# A minibinder for a bacterial luciferase-like protein, mutant by mutant

Our target is a bacterial luciferase-like domain-containing protein: MNIGIGLPANIPGVSRDSVLEWARKADSGPFSSVGIIDRVVYPNWDPLVALAAAAAVTQRVRLMTTILIAPVRDATLLAKQAASIDVLSGGRLTLGLGVGRREDDYAAVSGRFNRRGRRFEEQLALMKRVWSGEDPVDETGAVGPEPVQSGGPELLIGAFAPAAVKRAGRWADGYLGGGGDPQSALTMYDSVVEEWKNCGRDGRPRFVATNAFAIGPDAADRGADQYRHYNQFLGAEAANQAAQRVLTSPQDIRKVIQEFDQVGLDEMVFLPQVTDLDQIDRLAEVVV

We start from this 81-residue minibinder: MIKKRTPDFELSKKLGIKGSLELDTDKEELTVILINENSGKKFIKTYDLDLSDPENKDFYINPDDEDAEEVFEQYFSEVLI

Backbone model:
């Protein structure tokens, strides 16, 4: 099982030097990828801008959105930006996409929250055409640039409901799931595999998940507070439960790795809830 | 009825996850209810709707199955164990 690490670009007040040094240290470490989350209405960095910066200072790691909110963006411009990062990185972009769940993110861009799944399917079809060199609309001409990865960047889709499973099976190269329960994640993945087969696709989708972490007693309290704050839109009870799920010990992280490896997970991306650079080294010691 | 609750939607038979929606048109409130029957985990959230917006009326007053499932998708991960 491969292990990725998140950039702390979603933690309020993070410095540019911290984010860039995280990327450099992850690239020289045992990590397969660097991941980044997306929100519109939060003091996080824009994921595509952050990954472009990470591309410039890394040589080896994959660059991954875990997950980008597609329907808050224009599909043609998103396809161009993704292709540009794929070129800039030498074919290292993995584009994790979903619809998100925050109404304020949509309102902030004058977007419509209702029927976002139907719009996302239209976007997926359009982006695939753009990456293949087809016109996005008749008579425009090709958008470009041509991606390094054939057919576009590797595409992951988060799927937690029946409609999302159908989208993942039809459009994605992989499934990006929750890191809370390995059996529930496997059940959702198997549903994506079934839909993949129903669409006549060869091979198997990649199986990827994320978990939140902050190792050590001092970082643990700050990381729990950050994750509670990040999830407050769900209400106080759900936010407190989320804070309790932050992985704070090497032993708990090893247990999660072992449990998800047993269900055939291909990659776990650990998302830091603190900006301390020692967290990279602490996680590296656990995963080797 | 001022307050109407949908029948249960079976969102995952394998995981035992069901959902229902409850609309109060006088208060202009929607309640989303998700239950994982296998674990006993629940997620319940009530929030305001602007029912003067015609697209909210179209979407929430008589949702088809796809529209209802989209509401549940927003919170489905909260009842995964």

Let's look at the site. One side is rich in arginine, including Arg101, Arg112, Arg115, Arg116 and Arg118. The other is largely nonpolar, around Phe160, Ala161, Pro162 and Met188. The binder's third helix spans both. Every residue I mention numbered up to 81 is the binder's, and higher numbers are the target's.

All structures and outcomes here are computed, not measured. We compare each mutant with the best design so far, which I call the template.

## Phenylalanine 76 to asparagine

For this binder, phenylalanine 76 to asparagine is predicted to hinder binding severely. Phe76, on the third helix, rests against the target's Phe160 and Met188. The mutant cannot be placed reliably, plausibly because a small polar amide covers that greasy patch poorly.

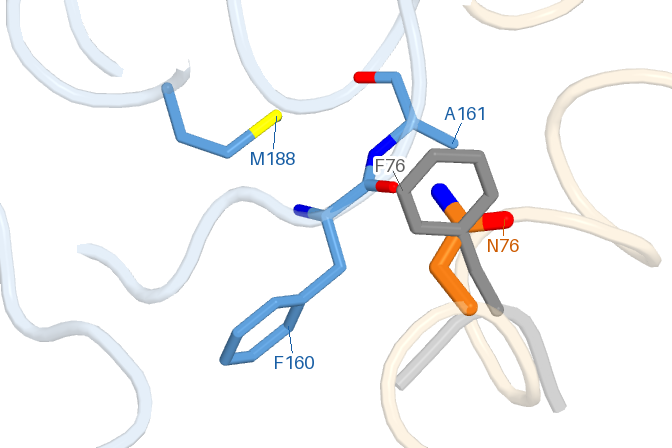
Phenylalanine 76 (gray) to asparagine (orange), laid onto the template's pose, with target Phe160, Ala161 and Met188 in blue. Dashes in these pictures mark polar contacts in a single prediction; some don't hold up in repeat predictions, and the text doesn't count them.

## Glutamine 74 to glutamate, glutamate 78 to tyrosine

This mutant behaves in the model as a badly compromised binder, with no dependable pose. In the template, Gln74 hydrogen-bonds to the backbone of target Arg101, and Glu78 pairs with its charge. One mutation removes a hydrogen-bond donor and the other a charge, so either could be responsible.

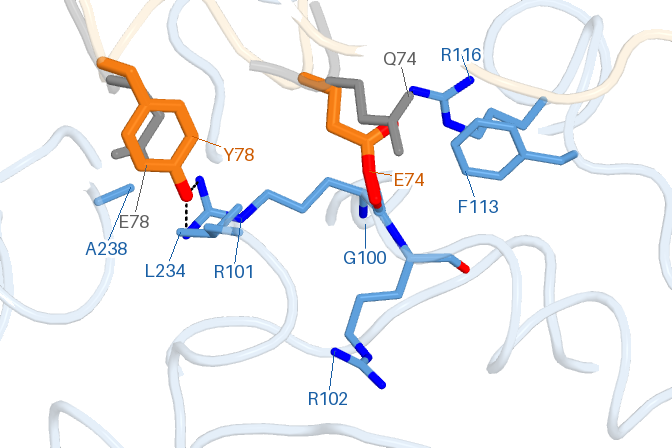
Glutamine 74 to glutamate and glutamate 78 to tyrosine, near target Arg101, Phe113 and Leu234.

## Aspartate 67 to lysine, phenylalanine 76 to tyrosine, leucine 80 to phenylalanine

Given these mutations, the binder is expected to bind far worse, and its placement becomes uncertain. Asp67 bridges target Arg115 and Arg118, which would probably repel lysine. But we also add a hydroxyl and extra bulk near Phe160, so we cannot assign blame.

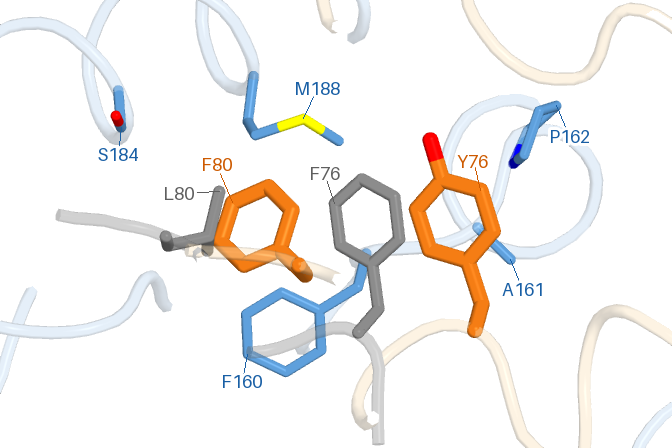
Phenylalanine 76 to tyrosine and leucine 80 to phenylalanine, near target Phe160, Ser184 and Met188.

## Aspartate 58 to serine, glutamate 66 to leucine

This pair greatly hinders predicted binding, and no convincing complex emerges. Asp58, on the second helix, forms a salt bridge with target Arg115, as Glu66 does with Arg118. Neutral replacements presumably leave those arginines less well compensated.

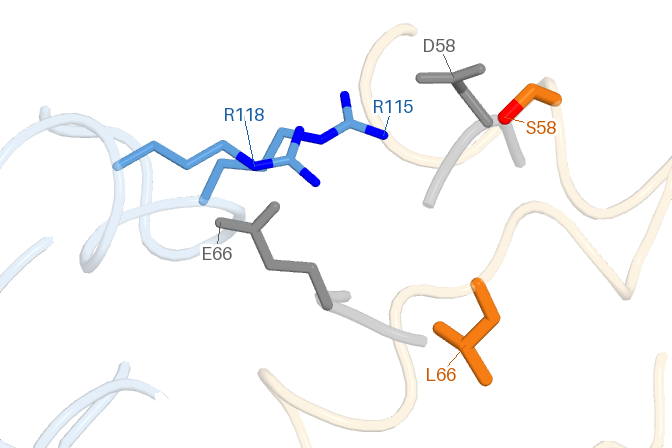
Aspartate 58 to serine and glutamate 66 to leucine, laid onto the template's pose beside target Arg115 and Arg118.

## Aspartate 67 to proline

The proline mutant is modelled as a much poorer binder, without a settled position. Proline cannot keep aspartate's bridges to Arg115 and Arg118, and it may also distort the third helix.

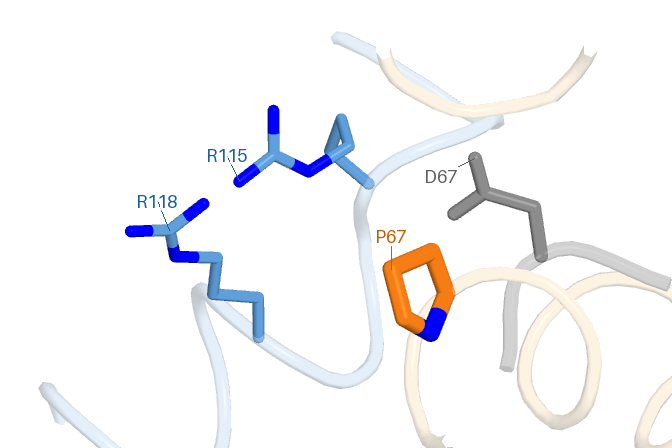
Aspartate 67 to proline, with target Arg115 and Arg118.

## Glutamate 70 to isoleucine

With isoleucine here, the binder is expected to bind far worse. Glu70 hydrogen-bonds to the target backbone from Arg115 through Gly117 and pairs with the charge of Arg116. A hydrocarbon can do neither, which may be why the mutant has no trustworthy pose.

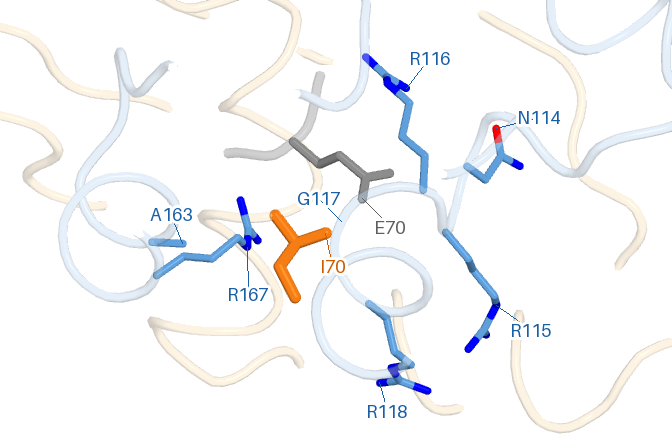
Glutamate 70 to isoleucine, with target Arg115, Arg116 and Gly117.

## Phenylalanine 76 to methionine, isoleucine 81 to phenylalanine

Together, these mutations help predicted binding greatly. Met76 keeps the contact with Phe160 and trades Met188 for Ala161. At the binder's tip, Ile81 only grazes the target, whereas Phe81 lies against Gly180 and Arg245. Glu69 and Glu73 also gain hydrogen bonds to the target backbone, so perhaps a flexible nonpolar residue at 76 lets the helix settle, though this mutant alone cannot show that. Both mutations enter the template.

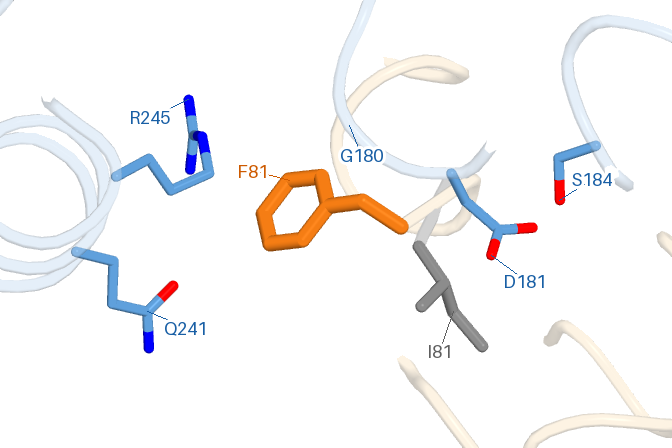
Isoleucine 81 to phenylalanine, with target Gly180 and Arg245.

## Tyrosine 47 to lysine

The lysine mutant behaves computationally as an improved binder. Tyr47, on the fourth strand, has no lasting target contact, but Lys47 forms a salt bridge with Glu103, an acid among the arginines. Gln74 now hydrogen-bonds to Glu103 too. We carry Lys47 forward.

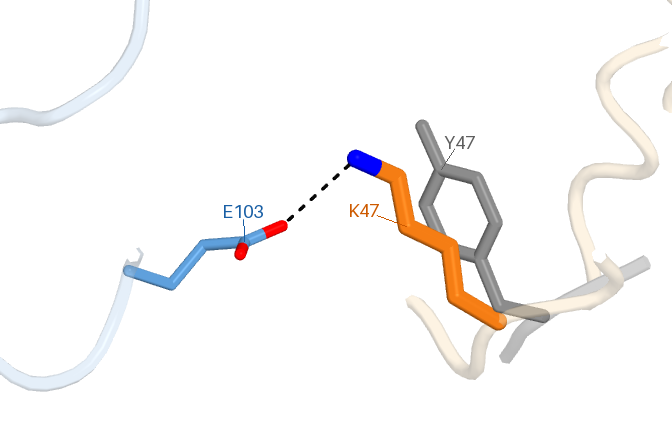
Tyrosine 47 to lysine, with target Glu103.

## Glutamate 73 to valine

If we give the binder valine here, it is predicted to bind far worse. Glu73 lies along target residues 159 to 161, hydrogen-bonding to the backbone of Phe160 and Ala161. Valine's side chain cannot make those bonds, a likely reason the mutant docks unconvincingly.

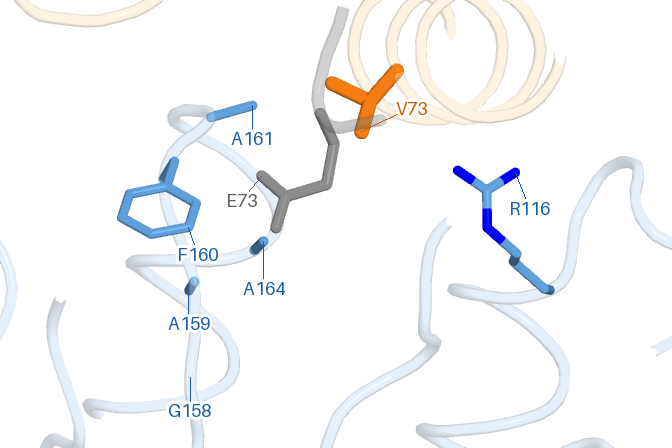
Glutamate 73 to valine, laid onto the template's pose near target Ala159, Phe160 and Ala161.

## Tyrosine 60 to serine, glutamine 74 to serine

For this binder, the two serines hinder predicted binding. Ser60 gives up tyrosine's hold on Asn114. Ser74 still touches Arg101 and finds a hydrogen bond to Arg116, but loses glutamine's bonds to Glu103 and the Arg101 backbone. The salt bridges from Asp58 and Asp64 also disappear. Serine may be too short at either position.

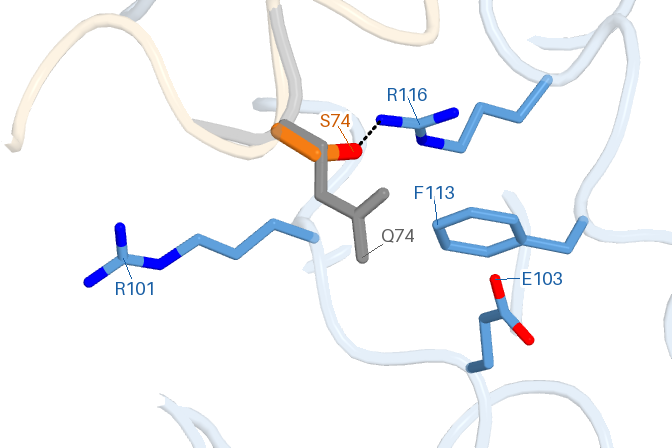
Glutamine 74 to serine, with target Arg101, Glu103, Phe113 and Arg116.

## Glutamate 69 to serine

This mutant is modelled as an improved binder. Serine keeps glutamate's hydrogen bond to the Ala163 backbone and nestles against Ala163 instead of Pro162. Glu73 now reaches Ala164, and Leu80 reaches Met188, suggesting that the smaller side chain allows a closer fit. Ser69 joins the template.

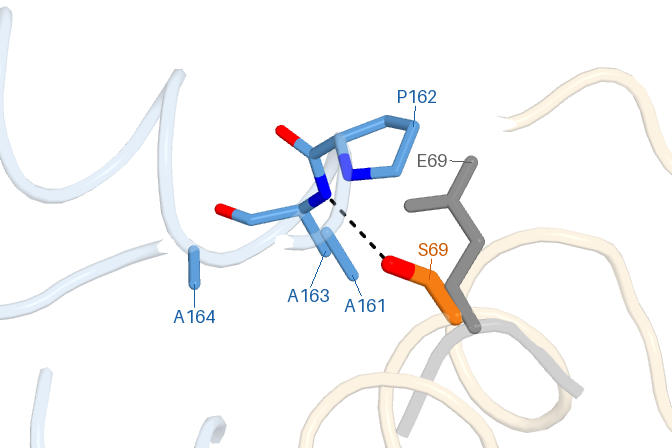
Glutamate 69 to serine, with target Pro162 and Ala163.

## Aspartate 53 to glycine, phenylalanine 59 to methionine, glutamate 73 to aspartate

With these mutations, the binder is expected to bind far worse. Gly53 loses a loop's salt bridge to Arg112, and Met59 touches Asn114 but no longer Arg115. Asp73 keeps the backbone hydrogen bonds, yet its packing shrinks to Ala161 alone. These losses may add up.

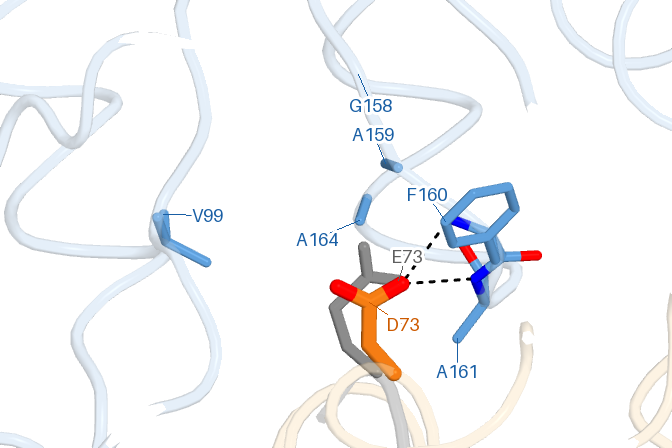
Glutamate 73 to aspartate, with target Ala159, Phe160, Ala161 and Ala164.

## Leucine 15 to glutamine, lysine 47 to tyrosine, aspartate 64 to tyrosine

This combination sharply hinders predicted binding and leaves the pose unresolved. Leu15, on the first helix, sits against Ser184 and Thr187, while Lys47 pairs with Glu103 and Asp64 with Arg118. We have already seen lysine outperform tyrosine at 47, but the other mutations' shares are unknown.

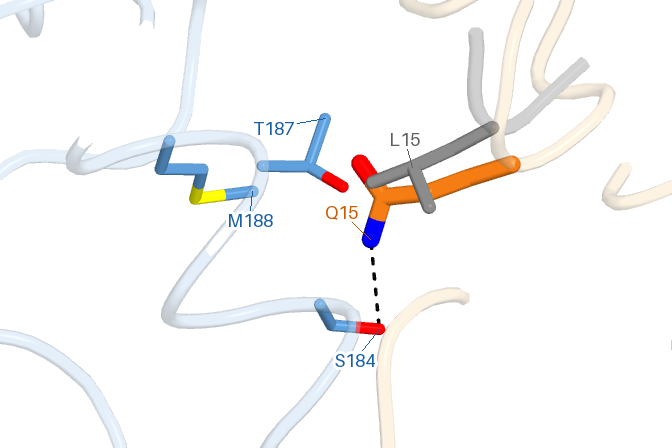
Leucine 15 to glutamine, with target Ser184, Thr187 and Met188.

## Phenylalanine 81 to isoleucine

This reversal behaves in the model as roughly equivalent to the template. Phe81 by now touches Phe160, Gly178, Gly180, Asp181 and Ala185, whereas isoleucine meets only Arg245. The ring's extra contacts apparently add little, which points to Met76 as the likelier source of the earlier joint gain. The template keeps Phe81.

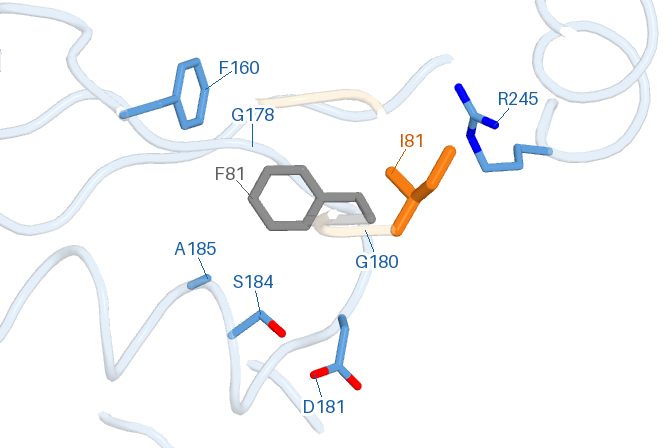
Phenylalanine 81 to isoleucine, with target Phe160, Gly180 and Arg245.

## Aspartate 48 to lysine

Given lysine at 48, the binder is expected to bind about the same. Although this strand position adjoins Lys47, neither side chain engages the target consistently, which probably explains why reversing the charge matters so little. Asp48 stays.

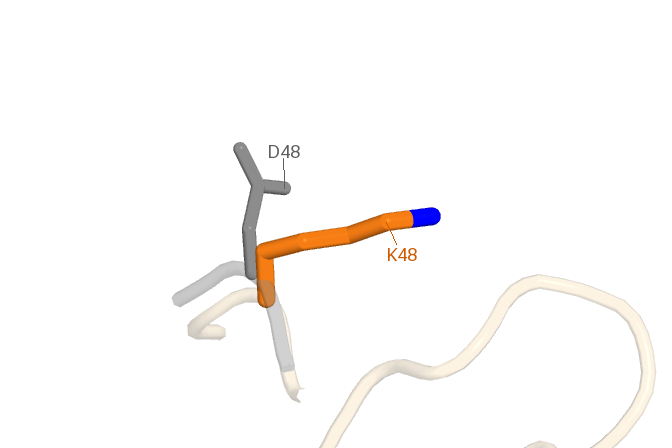
Aspartate 48 to lysine, with no target residue close enough to draw.

## Serine 69 to threonine, glutamate 73 to valine

This mutant is modelled as a severely compromised binder, with no reliable placement. In the template, Ser69 hydrogen-bonds to the target backbone at Ala163, and Glu73 does so at Phe160 and Ala161. Valine 73 alone causes a large drop in an earlier template, so it probably suffices here, and we learn little about threonine.

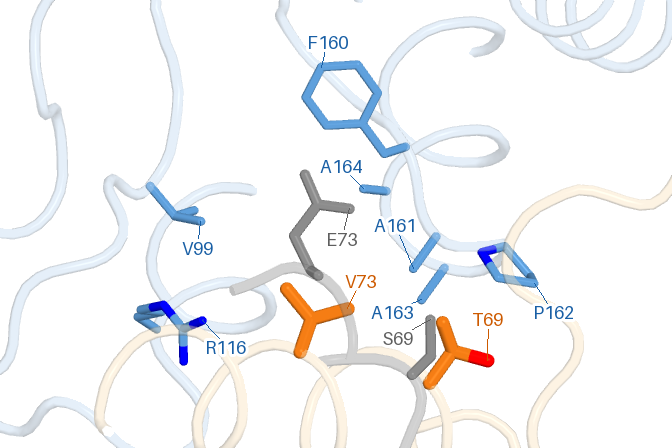
Serine 69 to threonine and glutamate 73 to valine, laid onto the template's pose near target Phe160, Ala161 and Ala163.

## Serine 12 to tryptophan, serine 39 to threonine, leucine 49 to valine

These mutations together help predicted binding. None of the original residues holds a target contact, and neither do the new loop residues Thr39 and Val49. Trp12, however, leans on Pro162, as Phe9 now does, and Leu11 gains Val165 and Thr187. Broader nonpolar coverage is a plausible explanation, although tryptophan is never tested alone. We keep all three.

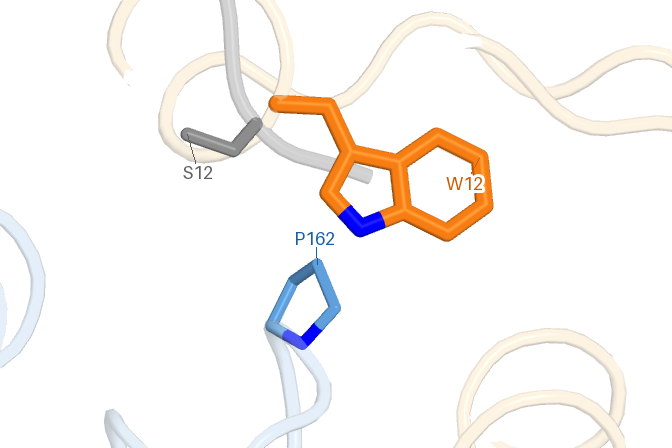
Serine 12 to tryptophan, with target Pro162.

## What this target wants from a binder

That last mutant is our best overall, predicted to bind far better than the start. It carries Trp12, Thr39, Lys47, Val49, Ser69, Met76 and Phe81, and its interface is modelled with confidence.

Here is its sequence: MIKKRTPDFELWKKLGIKGSLELDTDKEELTVILINENTGKKFIKTKDVDLSDPENKDFYINPDDEDASEVFEQYMSEVLF

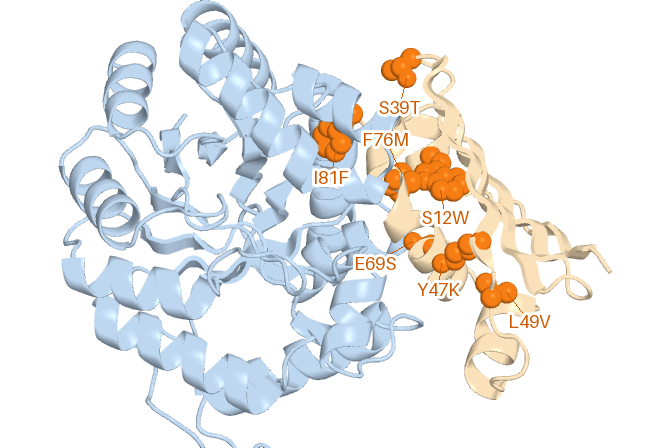
The final complex, with the target pale blue, the binder pale orange and side chains that differ from the start as orange spheres.

Facing the arginines, the predictions favor acids, most clearly Asp67 and Glu70, with less direct support for those at 53, 58, 64, 66 and 78. They favor lysine at 47 opposite target Glu103, and hydrogen bonds to the target backbone from a long Glu73 and a small Ser69. Tyr60 and Gln74 together do better than serines.

On the nonpolar side, they favor a hydrophobic residue at 76, probably methionine, and possibly an aromatic at 12 against Pro162. Positions 48 and 81 tolerate the alternatives tried. What they advise against is stripping acids from the arginine patch, putting proline at 67, placing a small polar residue at 76, or exchanging the backbone-binding glutamates for branched hydrocarbons.